# Side-chain swaps in an antibody Fv against an ABM domain protein

An arginine on a helix, flanked by nonpolar side chains, marks the binding site on the target, an ABM domain-containing protein from Pseudomonadota. All structures here are models, and all binding outcomes are predicted from them rather than measured.

Target sequence: MTAMNVVHMRVKPGKEDDYVRLHQEMDIRSMPGGRNFWLIRSGERSFVVVGEWDSLEAMANARPAMVANLDKLRPLLEDLGGGRGLTEPWSGEVSLHVKP

Starting Fv: VH: QVQLVESGGGLIQPGGSLRLSCAVSGFIFRIADMTWVRQAPGKGLEWVSVISWNGNTYYADSVVGRFTISRDNSKNTLYLQMNSLRAEDTAVYYCASDKFNLYSEYGLDYWGQGTLVTVSS VL: DIQMTQSPSTLSASVGDRVTITCRASQSIRHKLAWYQQKPGKAPKLLIYDASFLKSGVPSRFSGSGSGTEFTLTISSLQPDDFATYYCQQIYNYEKTTFGQGTKVDIK

This is the structural model for those sequences.
Amino acid sequence: MTAMNVVHMRVKPGKEDDYVRLHQEMDIRSMPGGRNFWLIRSGERSFVVVGEWDSLEAMANARPAMVANLDKLRPLLEDLGGGRGLTEPWSGEVSLHVKP
Amino acid sequence: QVQLVESGGGLIQPGGSLRLSCAVSGFIFRIADMTWVRQAPGKGLEWVSVISWNGNTYYADSVVGRFTISRDNSKNTLYLQMNSLRAEDTAVYYCASDKFNLYSEYGLDYWGQGTLVTVSS
Amino acid sequence: DIQMTQSPSTLSASVGDRVTITCRASQSIRHKLAWYQQKPGKAPKLLIYDASFLKSGVPSRFSGSGSGTEFTLTISSLQPDDFATYYCQQIYNYEKTTFGQGTKVDIK
């Protein structure tokens, strides 16, 4: 069953282009079970990563690599506050997909 | 609501065996890494063992060869089989887990209330 | 194995005091350190992850700092609810994670 992750991050002032570039350089397609990945710019310094995966198990298998990617991003990221830290993530199975 | 509920503790003689269970609800167990942590009376926390979501197991040196961690994903249950028990295994045993999120740091977010194992003559 | 050494083992403090607890790792663990609070008869509670980020619902008087081998937990103005034992944990090697020995914070 298709699974997805959604991650909000805020980037330090002046680091927005470096943040986008670092994501472009990541070989996310090499992760088994990864399908599509989007980077949404939701504000000047606000970004949302959206990942689509073959299954929850594919996501679980990818977590060590994704945490290593977070370590690379850490210098560019601002604390979101309120105990959220550098990322505010959601993940789960897709319960409903409405196609046009 | 996340719940982790340990059971199976009790009084046992040295050299005996005991099996602990941890019943899990409130998150998707089959993709969670599951951990046992113990605490001897009046002492600090000691990591015991972890089982990954896909079944790989790792043990502290103090228990390797005597304890076996296992999971049953169909029952949302974590187990710890403890063999050749010693007095120094006397402790409260906690099950714990990190909250799974793909782009999130590891940390033991969820803890049970523990089950007491007493090993004495 | 990565050894975690906390100091002090015990401290006595009064309400309103600034409290500092130190954790040292036997090798670099970068920022992969968590802090836990435990009250008598209760399970530990995650306070701080990734060395410096407060878990949701943790009071802002708690702060964490450090990287590499030296880490500090600070309580800026001790409250009655803060008398507890505090543990650090390295998560650099999640497959063989280790805790510090603990620091008990007692009322003076």
């Amino acid at each position: 069953m298709t699974a997805m992750n959604v991650v909000h991050m805020r980037v330090k002032p002046g680091k927005e282009d470096d943040y986008v570039r670092l994501h472009q350089e990541m070989d996310i397609r090499s992760m088994p079970g990864g399908r599509n990945f989007w980077l949404i710019r939701s504000g000047e310094r606000s970004f949302v990563v959206v990942g689509e995966w073959d299954s929850l198990e594919a996501m679980a298998n990818a977590r060590p690599a994704m945490v290593a990617n977070l370590d690379k991003l850490r210098p560019l990221l601002e604390d979101l506050g309120g105990g959220r830290g550098l990322t505010e993530p959601w993940s789960g199975e897709v319960s409903l997909h409405v196609k046009p | 609501q996340v719940q982790l509920v340990e059971s199976g503790g009790g009084l046992i003689q040295p050299g005996g065996s005991l099996r602990l269970s941890c019943a899990v609800s409130g998150f998707i167990f089959r993709i969670a890494d599951m951990t046992w942590v113990r605490q001897a009376p009046g002492k600090g926390l000691e990591w015991v063992s972890v089982i990954s979501w896909n079944g790989n197991t790792y043990y502290a040196d103090s228990v390797v060869g005597r304890f076996t961690i296992s999971r049953d994903n169909s029952k949302n249950t974590l187990y710890l089989q403890m063999n050749s028990l010693r007095a120094e295994d006397t402790a409260v045993y906690y099950c714990a887990s990190d909250k799974f999120n793909l782009y999130s740091e590891y940390g033991l977010d969820y803890w049970g209330q523990g089950t007491l194992v007493t090993v004495s003559s | 194995d990565i050894q975690m050494t906390q100091s002090p083992s015990t401290l006595s403090a009064s309400v309103g005091d600034r409290v500092t607890i130190t954790c040292r790792a036997s090798q670099s663990i970068r920022h992969k350190l968590a802090w836990y609070q435990q009250k008598p008869g209760k399970a530990p509670k995650l306070l701080i992850y990734d060395a410096s980020f407060l878990k949701s619902g943790v009071p802002s008087r708690f702060s964490g700092s450090g990287s590499g081998t030296e880490f500090t937990l600070t309580i800026s103005s001790l409250q009655p609810d803060d008398f507890a034992t505090y543990y650090c944990q390295q998560i650099y090697n999640y497959e063989k994670t280790t805790f510090g020995q603990g620091t008990k914070v007692d009322i003076k």

H: and L: mark the binder's heavy and light chains, each numbered sequentially, and target residues have no prefix. Initially, CDR-H3 surrounds that arginine, Arg63, while the light chain meets Asp71, Arg74 and a nearby loop. Each candidate is built on and compared with the reference, the best design so far.

## Candidate 1

Swapping L:lysine 32 to tyrosine reduces predicted binding. A salt bridge with Asp71 becomes a hydrogen bond, and a new hydrogen bond from L:His31 to Arg74 apparently does not make up for the lost charge pair. Lysine stays.

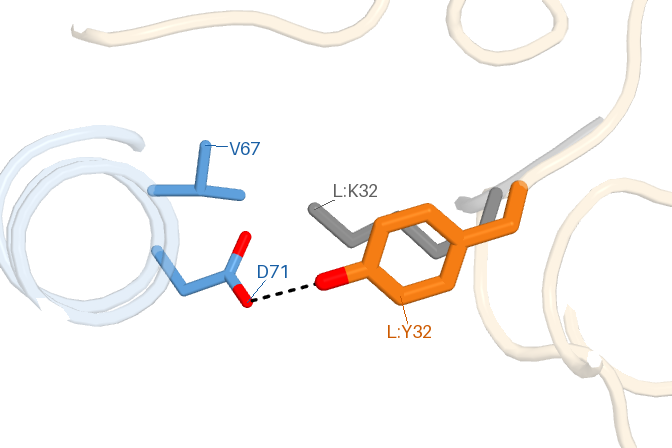
L:lysine 32 (gray) to tyrosine (orange), with target residues Val67 and Asp71 in blue. Dashes in these pictures mark polar contacts in a single prediction; a bond that most other predictions lack is treated as absent in the text.

## Candidate 2

The swaps are H:aspartate 98 to leucine, H:phenylalanine 100 to serine, L:lysine 32 to arginine and L:leucine 54 to alanine. Predicted binding is much weaker. Arg63 loses its salt bridge to H:Asp98, and a serine hydrogen bond replaces ring packing against Met59, Ala60 and Arg63. Light-chain contacts change little, so the heavy-chain swaps are the likelier cause, though neither is isolated.

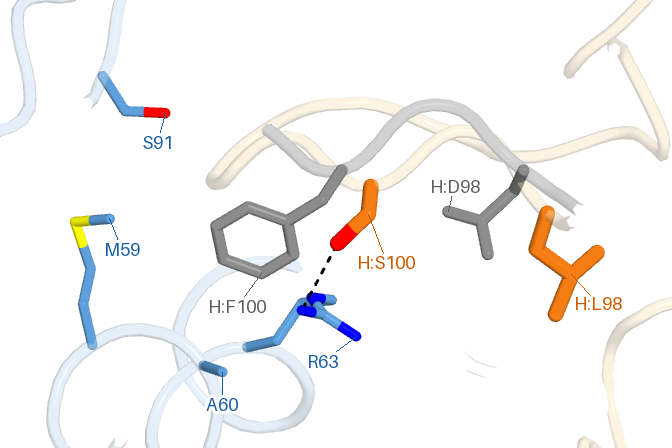
H:phenylalanine 100 to serine and H:aspartate 98 to leucine, with Met59, Ala60 and Arg63.

## Candidate 3

Changing H:isoleucine 31 to arginine is strongly disfavored by the calculation. Isoleucine rests against Leu56 and Ala60, a nonpolar patch that plausibly suits a long, charged side chain poorly. The model cannot place the arginine reliably, so its contacts are unknown.

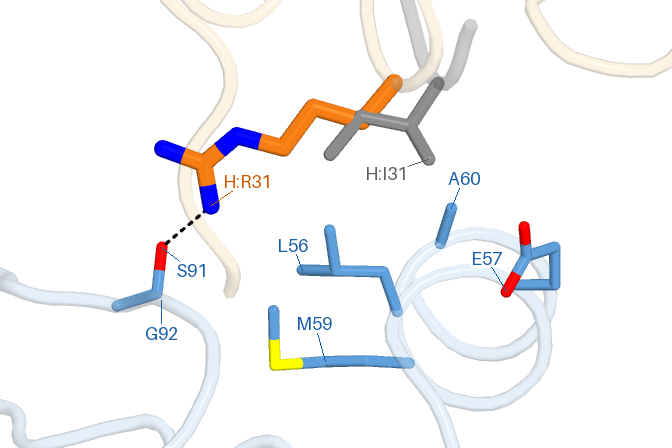
H:isoleucine 31 to arginine, with Leu56, Glu57 and Ala60.

## Candidate 4

Together, H:glutamate 105 to tyrosine and L:serine 52 to arginine are predicted to improve binding. Glutamate makes a backbone hydrogen bond with Arg63 but lies near the like-charged Asp71, whereas tyrosine is neutral and packs against Arg63 and Val67. This may outweigh placing L:Arg52 near the positive Arg74. Both swaps enter the reference.

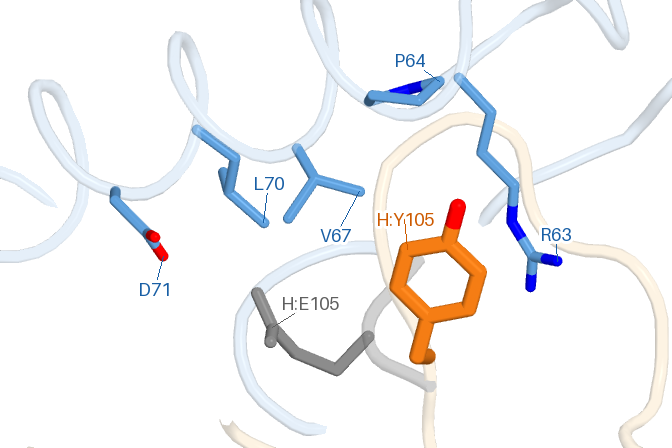
H:glutamate 105 to tyrosine, with Arg63, Val67 and Asp71.

## Candidate 5

This candidate combines H:leucine 102 to histidine, H:tyrosine 103 to phenylalanine, L:tyrosine 49 to glutamate and L:serine 56 to isoleucine. Predicted binding is greatly reduced. Histidine gives up the pocket formed by Asn5, Trp53, Met59 and Met66, phenylalanine loses Val7 and Leu70, and the hydrogen bond to the Arg84 backbone disappears. Any of these losses could contribute.

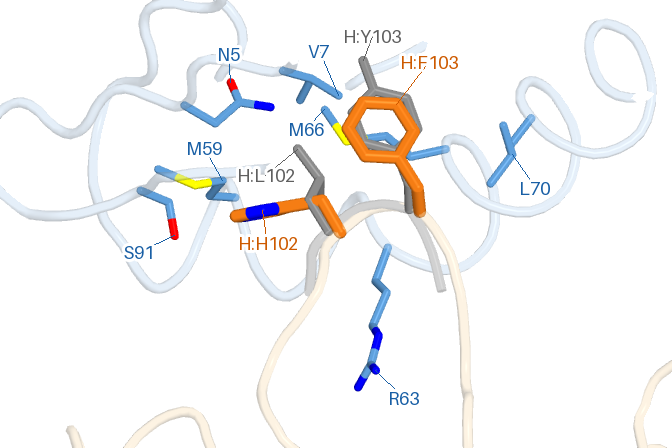
H:tyrosine 103 to phenylalanine and H:leucine 102 to histidine, with Val7, Met59, Met66 and Leu70.

## Candidate 6

The single swap of H:leucine 102 to isoleucine is favored by the calculation and carried forward. Isoleucine keeps Asn5, Trp53 and Met66 but loses Met59 and Arg63. Beside it, H:Asn101 gains a hydrogen bond to Thr87 and H:Tyr103 reaches Met9, suggesting that the altered branching seats the loop better.

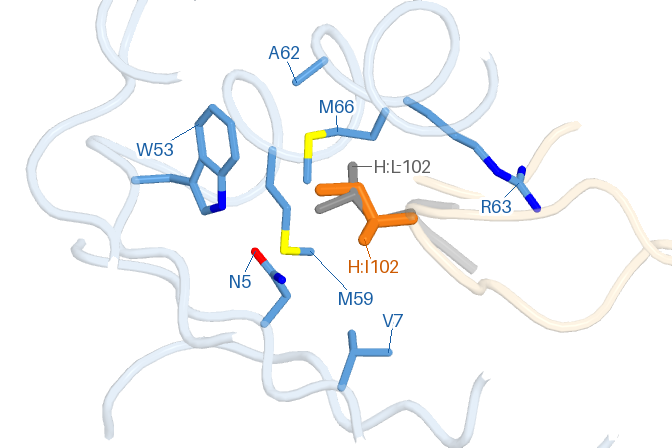
H:leucine 102 to isoleucine, with Asn5, Trp53, Met59 and Met66.

## Candidate 7

Swapping H:aspartate 33 to threonine is predicted to impair binding severely. This CDR-H1 aspartate only grazes Arg63, and threonine makes no lasting contact. The contacts hardly explain so large an effect, although negative charge near Arg63 may matter.

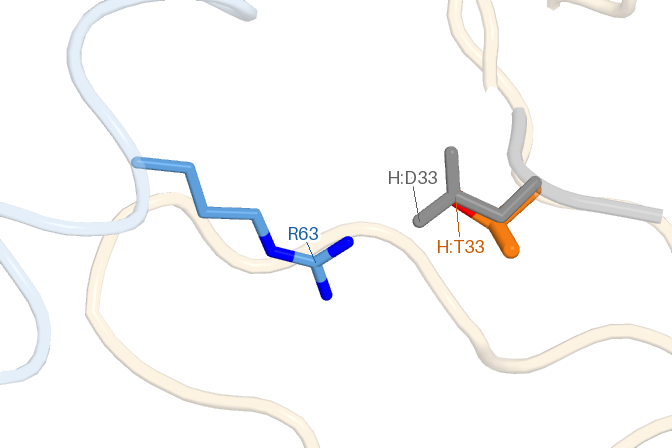
H:aspartate 33 to threonine, with Arg63.

## Candidate 8

With L:lysine 32 to valine and L:tyrosine 49 to phenylalanine, predicted binding is essentially unchanged. In this reference the lysine only brushes Val67 and Asp71, leaving little to lose. At framework position 49, packing against Gly83 and Gly85 may offset lost hydrogen bonds to the target backbone. Neither swap is kept.

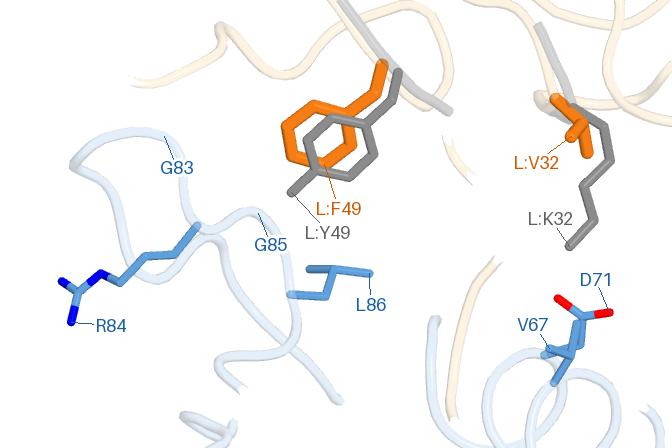
L:tyrosine 49 to phenylalanine and L:lysine 32 to valine, with Asp71, Gly83 and Gly85.

## Candidate 9

Changing H:tyrosine 105 to histidine makes predicted binding much weaker. Histidine keeps contact with Arg63 but not Val67. Its smaller, more polar ring seems unable to cover both side chains along the helix.

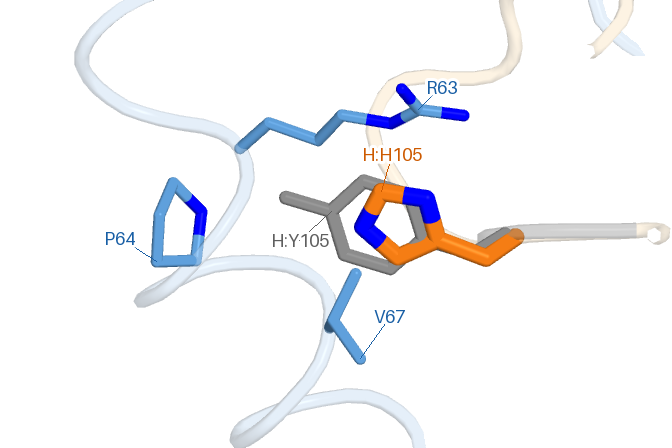
H:tyrosine 105 to histidine, with Arg63, Pro64 and Val67.

## Candidate 10

The swaps are H:tryptophan 53 to phenylalanine, H:tyrosine 106 to aspartate, L:lysine 32 to tyrosine and L:tyrosine 94 to leucine. Predicted binding is improved, and all four join the reference. In CDR-H2, H:Phe53 retains Ala60 and Asn61 but releases Glu57, while H:Asp106 and L:Leu94 make no stable contact. L:Tyr32 lies against Val67 and hydrogen-bonds to Asp71, now with no salt bridge to sacrifice, unlike in candidate 1. No single swap can be credited.

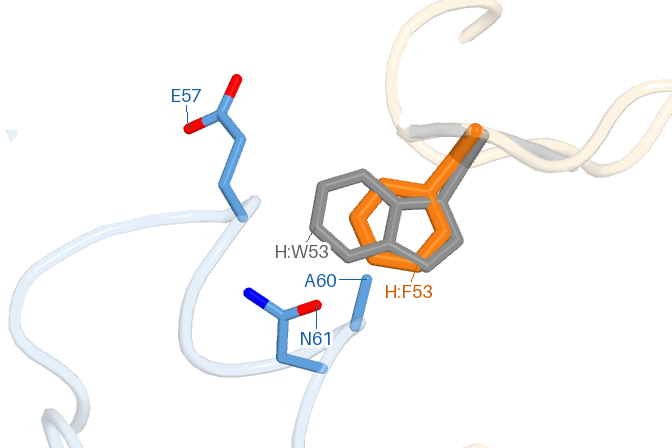
H:tryptophan 53 to phenylalanine, with Glu57, Ala60 and Asn61.

## Candidate 11

Swapping H:tyrosine 105 to proline sharply reduces predicted binding. Proline keeps Val67, but both it and H:Phe100 lack packing against Arg63. As with histidine, partial coverage of the helix appears insufficient, and proline may also constrain the loop.

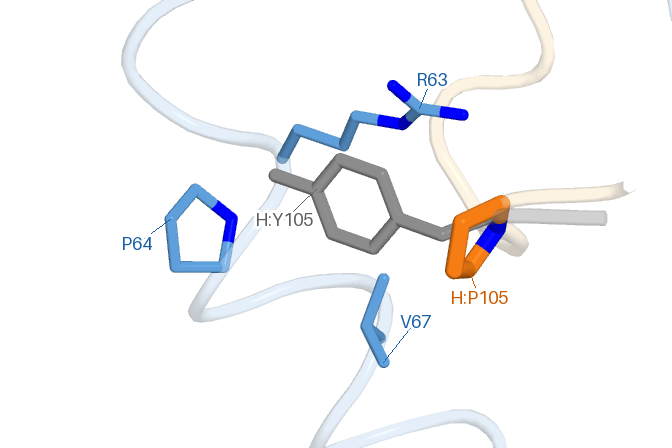
H:tyrosine 105 to proline, with Arg63, Pro64 and Val67.

## Candidate 12

Pairing L:arginine 30 to serine with L:lysine 96 to arginine leaves predicted binding about the same, and the reference stands. Serine gives up a salt bridge with Asp71, while position 96 engages the target in neither form. That bridge appears dispensable here.

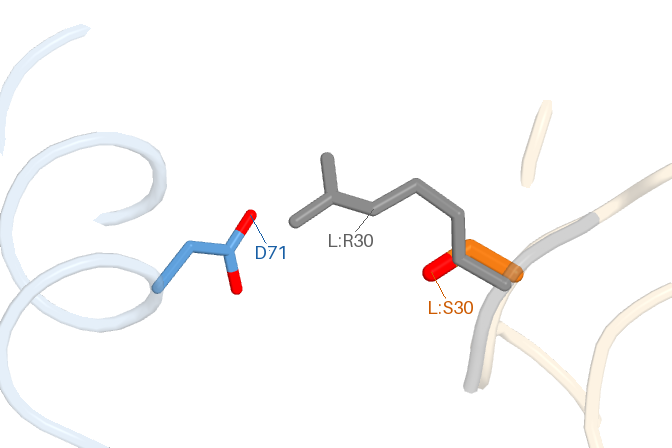
L:arginine 30 to serine, with Asp71.

## Candidate 13

The set of H:arginine 30 to tyrosine, H:isoleucine 102 to valine, H:tyrosine 103 to glutamate and L:phenylalanine 53 to tyrosine is heavily disfavored by the calculation. Salt bridges to Glu57 and Glu93 vanish, valine falls short of Trp53, and glutamate puts a charge against nonpolar Val7, Met66 and Leu70. Each is a plausible cost, whereas L:Tyr53 preserves the earlier contacts.

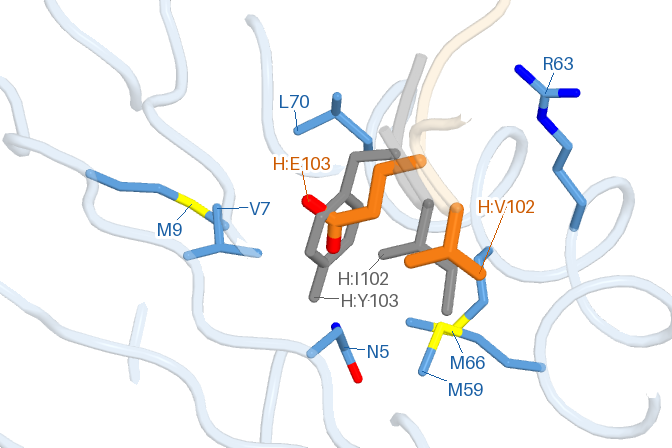
H:tyrosine 103 to glutamate and H:isoleucine 102 to valine, with Val7, Met9, Met66 and Leu70.

## Candidate 14

Combining H:isoleucine 102 to leucine with H:serine 104 to lysine is predicted to impair binding. Lysine preserves the backbone hydrogen bond with Arg63. Leucine adds Ala62 and Arg63 contacts, yet its neighbors lose their hold on Thr87. This fits the preference for isoleucine in candidate 6, though lysine may share responsibility.

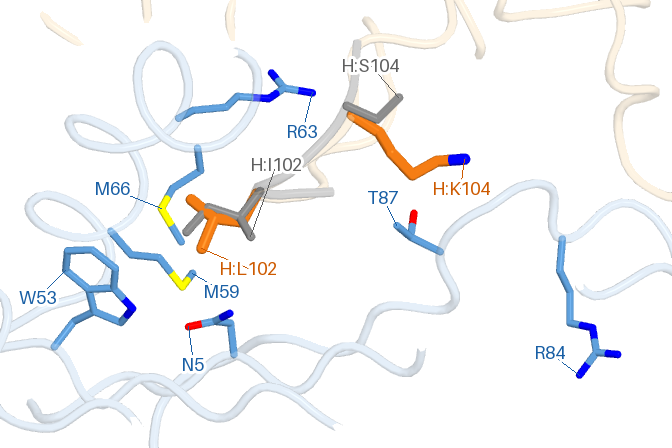
H:isoleucine 102 to leucine and H:serine 104 to lysine, with Trp53, Arg63 and Thr87.

## Candidate 15

The swaps are H:isoleucine 102 to phenylalanine, H:tyrosine 105 to proline, H:glycine 107 to glutamine and L:leucine 54 to alanine. Predicted binding is far weaker. Phenylalanine misses Trp53, and proline, already disfavored alone, merely skims Arg63. A new salt bridge from H:Asp106 to Arg63 apparently cannot compensate.

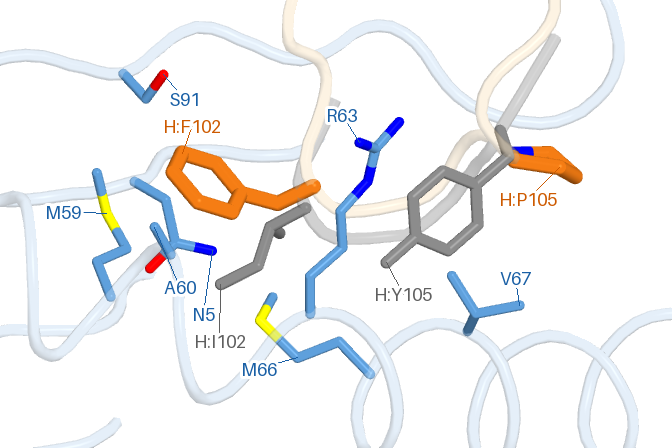
H:isoleucine 102 to phenylalanine and H:tyrosine 105 to proline, with Met59, Arg63, Met66 and Val67.

## The resulting design

Candidate 10 is the best overall, with a confidently modeled interface and much stronger predicted binding than the start. It carries H:Phe53, H:Ile102, H:Tyr105, H:Asp106, L:Tyr32, L:Arg52 and L:Leu94.

Final Fv: VH: QVQLVESGGGLIQPGGSLRLSCAVSGFIFRIADMTWVRQAPGKGLEWVSVISFNGNTYYADSVVGRFTISRDNSKNTLYLQMNSLRAEDTAVYYCASDKFNIYSYDGLDYWGQGTLVTVSS VL: DIQMTQSPSTLSASVGDRVTITCRASQSIRHYLAWYQQKPGKAPKLLIYDARFLKSGVPSRFSGSGSGTEFTLTISSLQPDDFATYYCQQIYNLEKTTFGQGTKVDIK

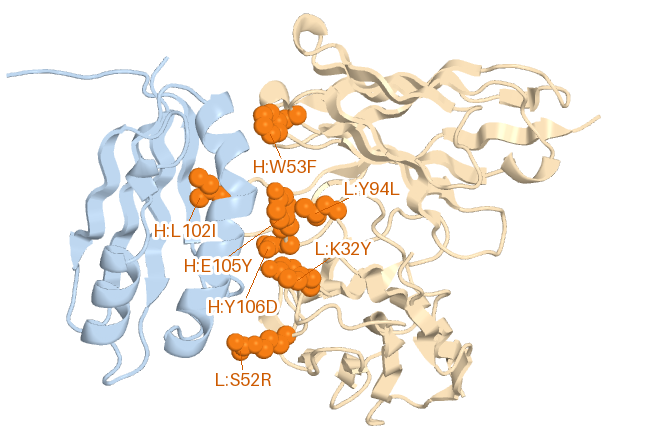
The final complex, with the target pale blue, the binder pale orange and side chains that differ from the start as orange spheres.

## What this target wants

The predictions favor surrounding Arg63 with acidic and aromatic side chains. Single swaps support H:Asp33 and H:Tyr105, which spans Arg63 and Val67, while the case for H:Asp98 and H:Phe100 rests on a combined swap. The nonpolar surfaces favor H:Ile31 against Leu56 and Ala60, H:Ile102 in the Trp53 pocket, and probably H:Tyr103 against Val7, Met66 and Leu70. The light chain appears more tolerant at positions 30, 32 and 49, though position 32 depends on context.

The calculations argue against placing charge on those nonpolar patches, removing acids near Arg63, or replacing H:Tyr105 with a smaller ring.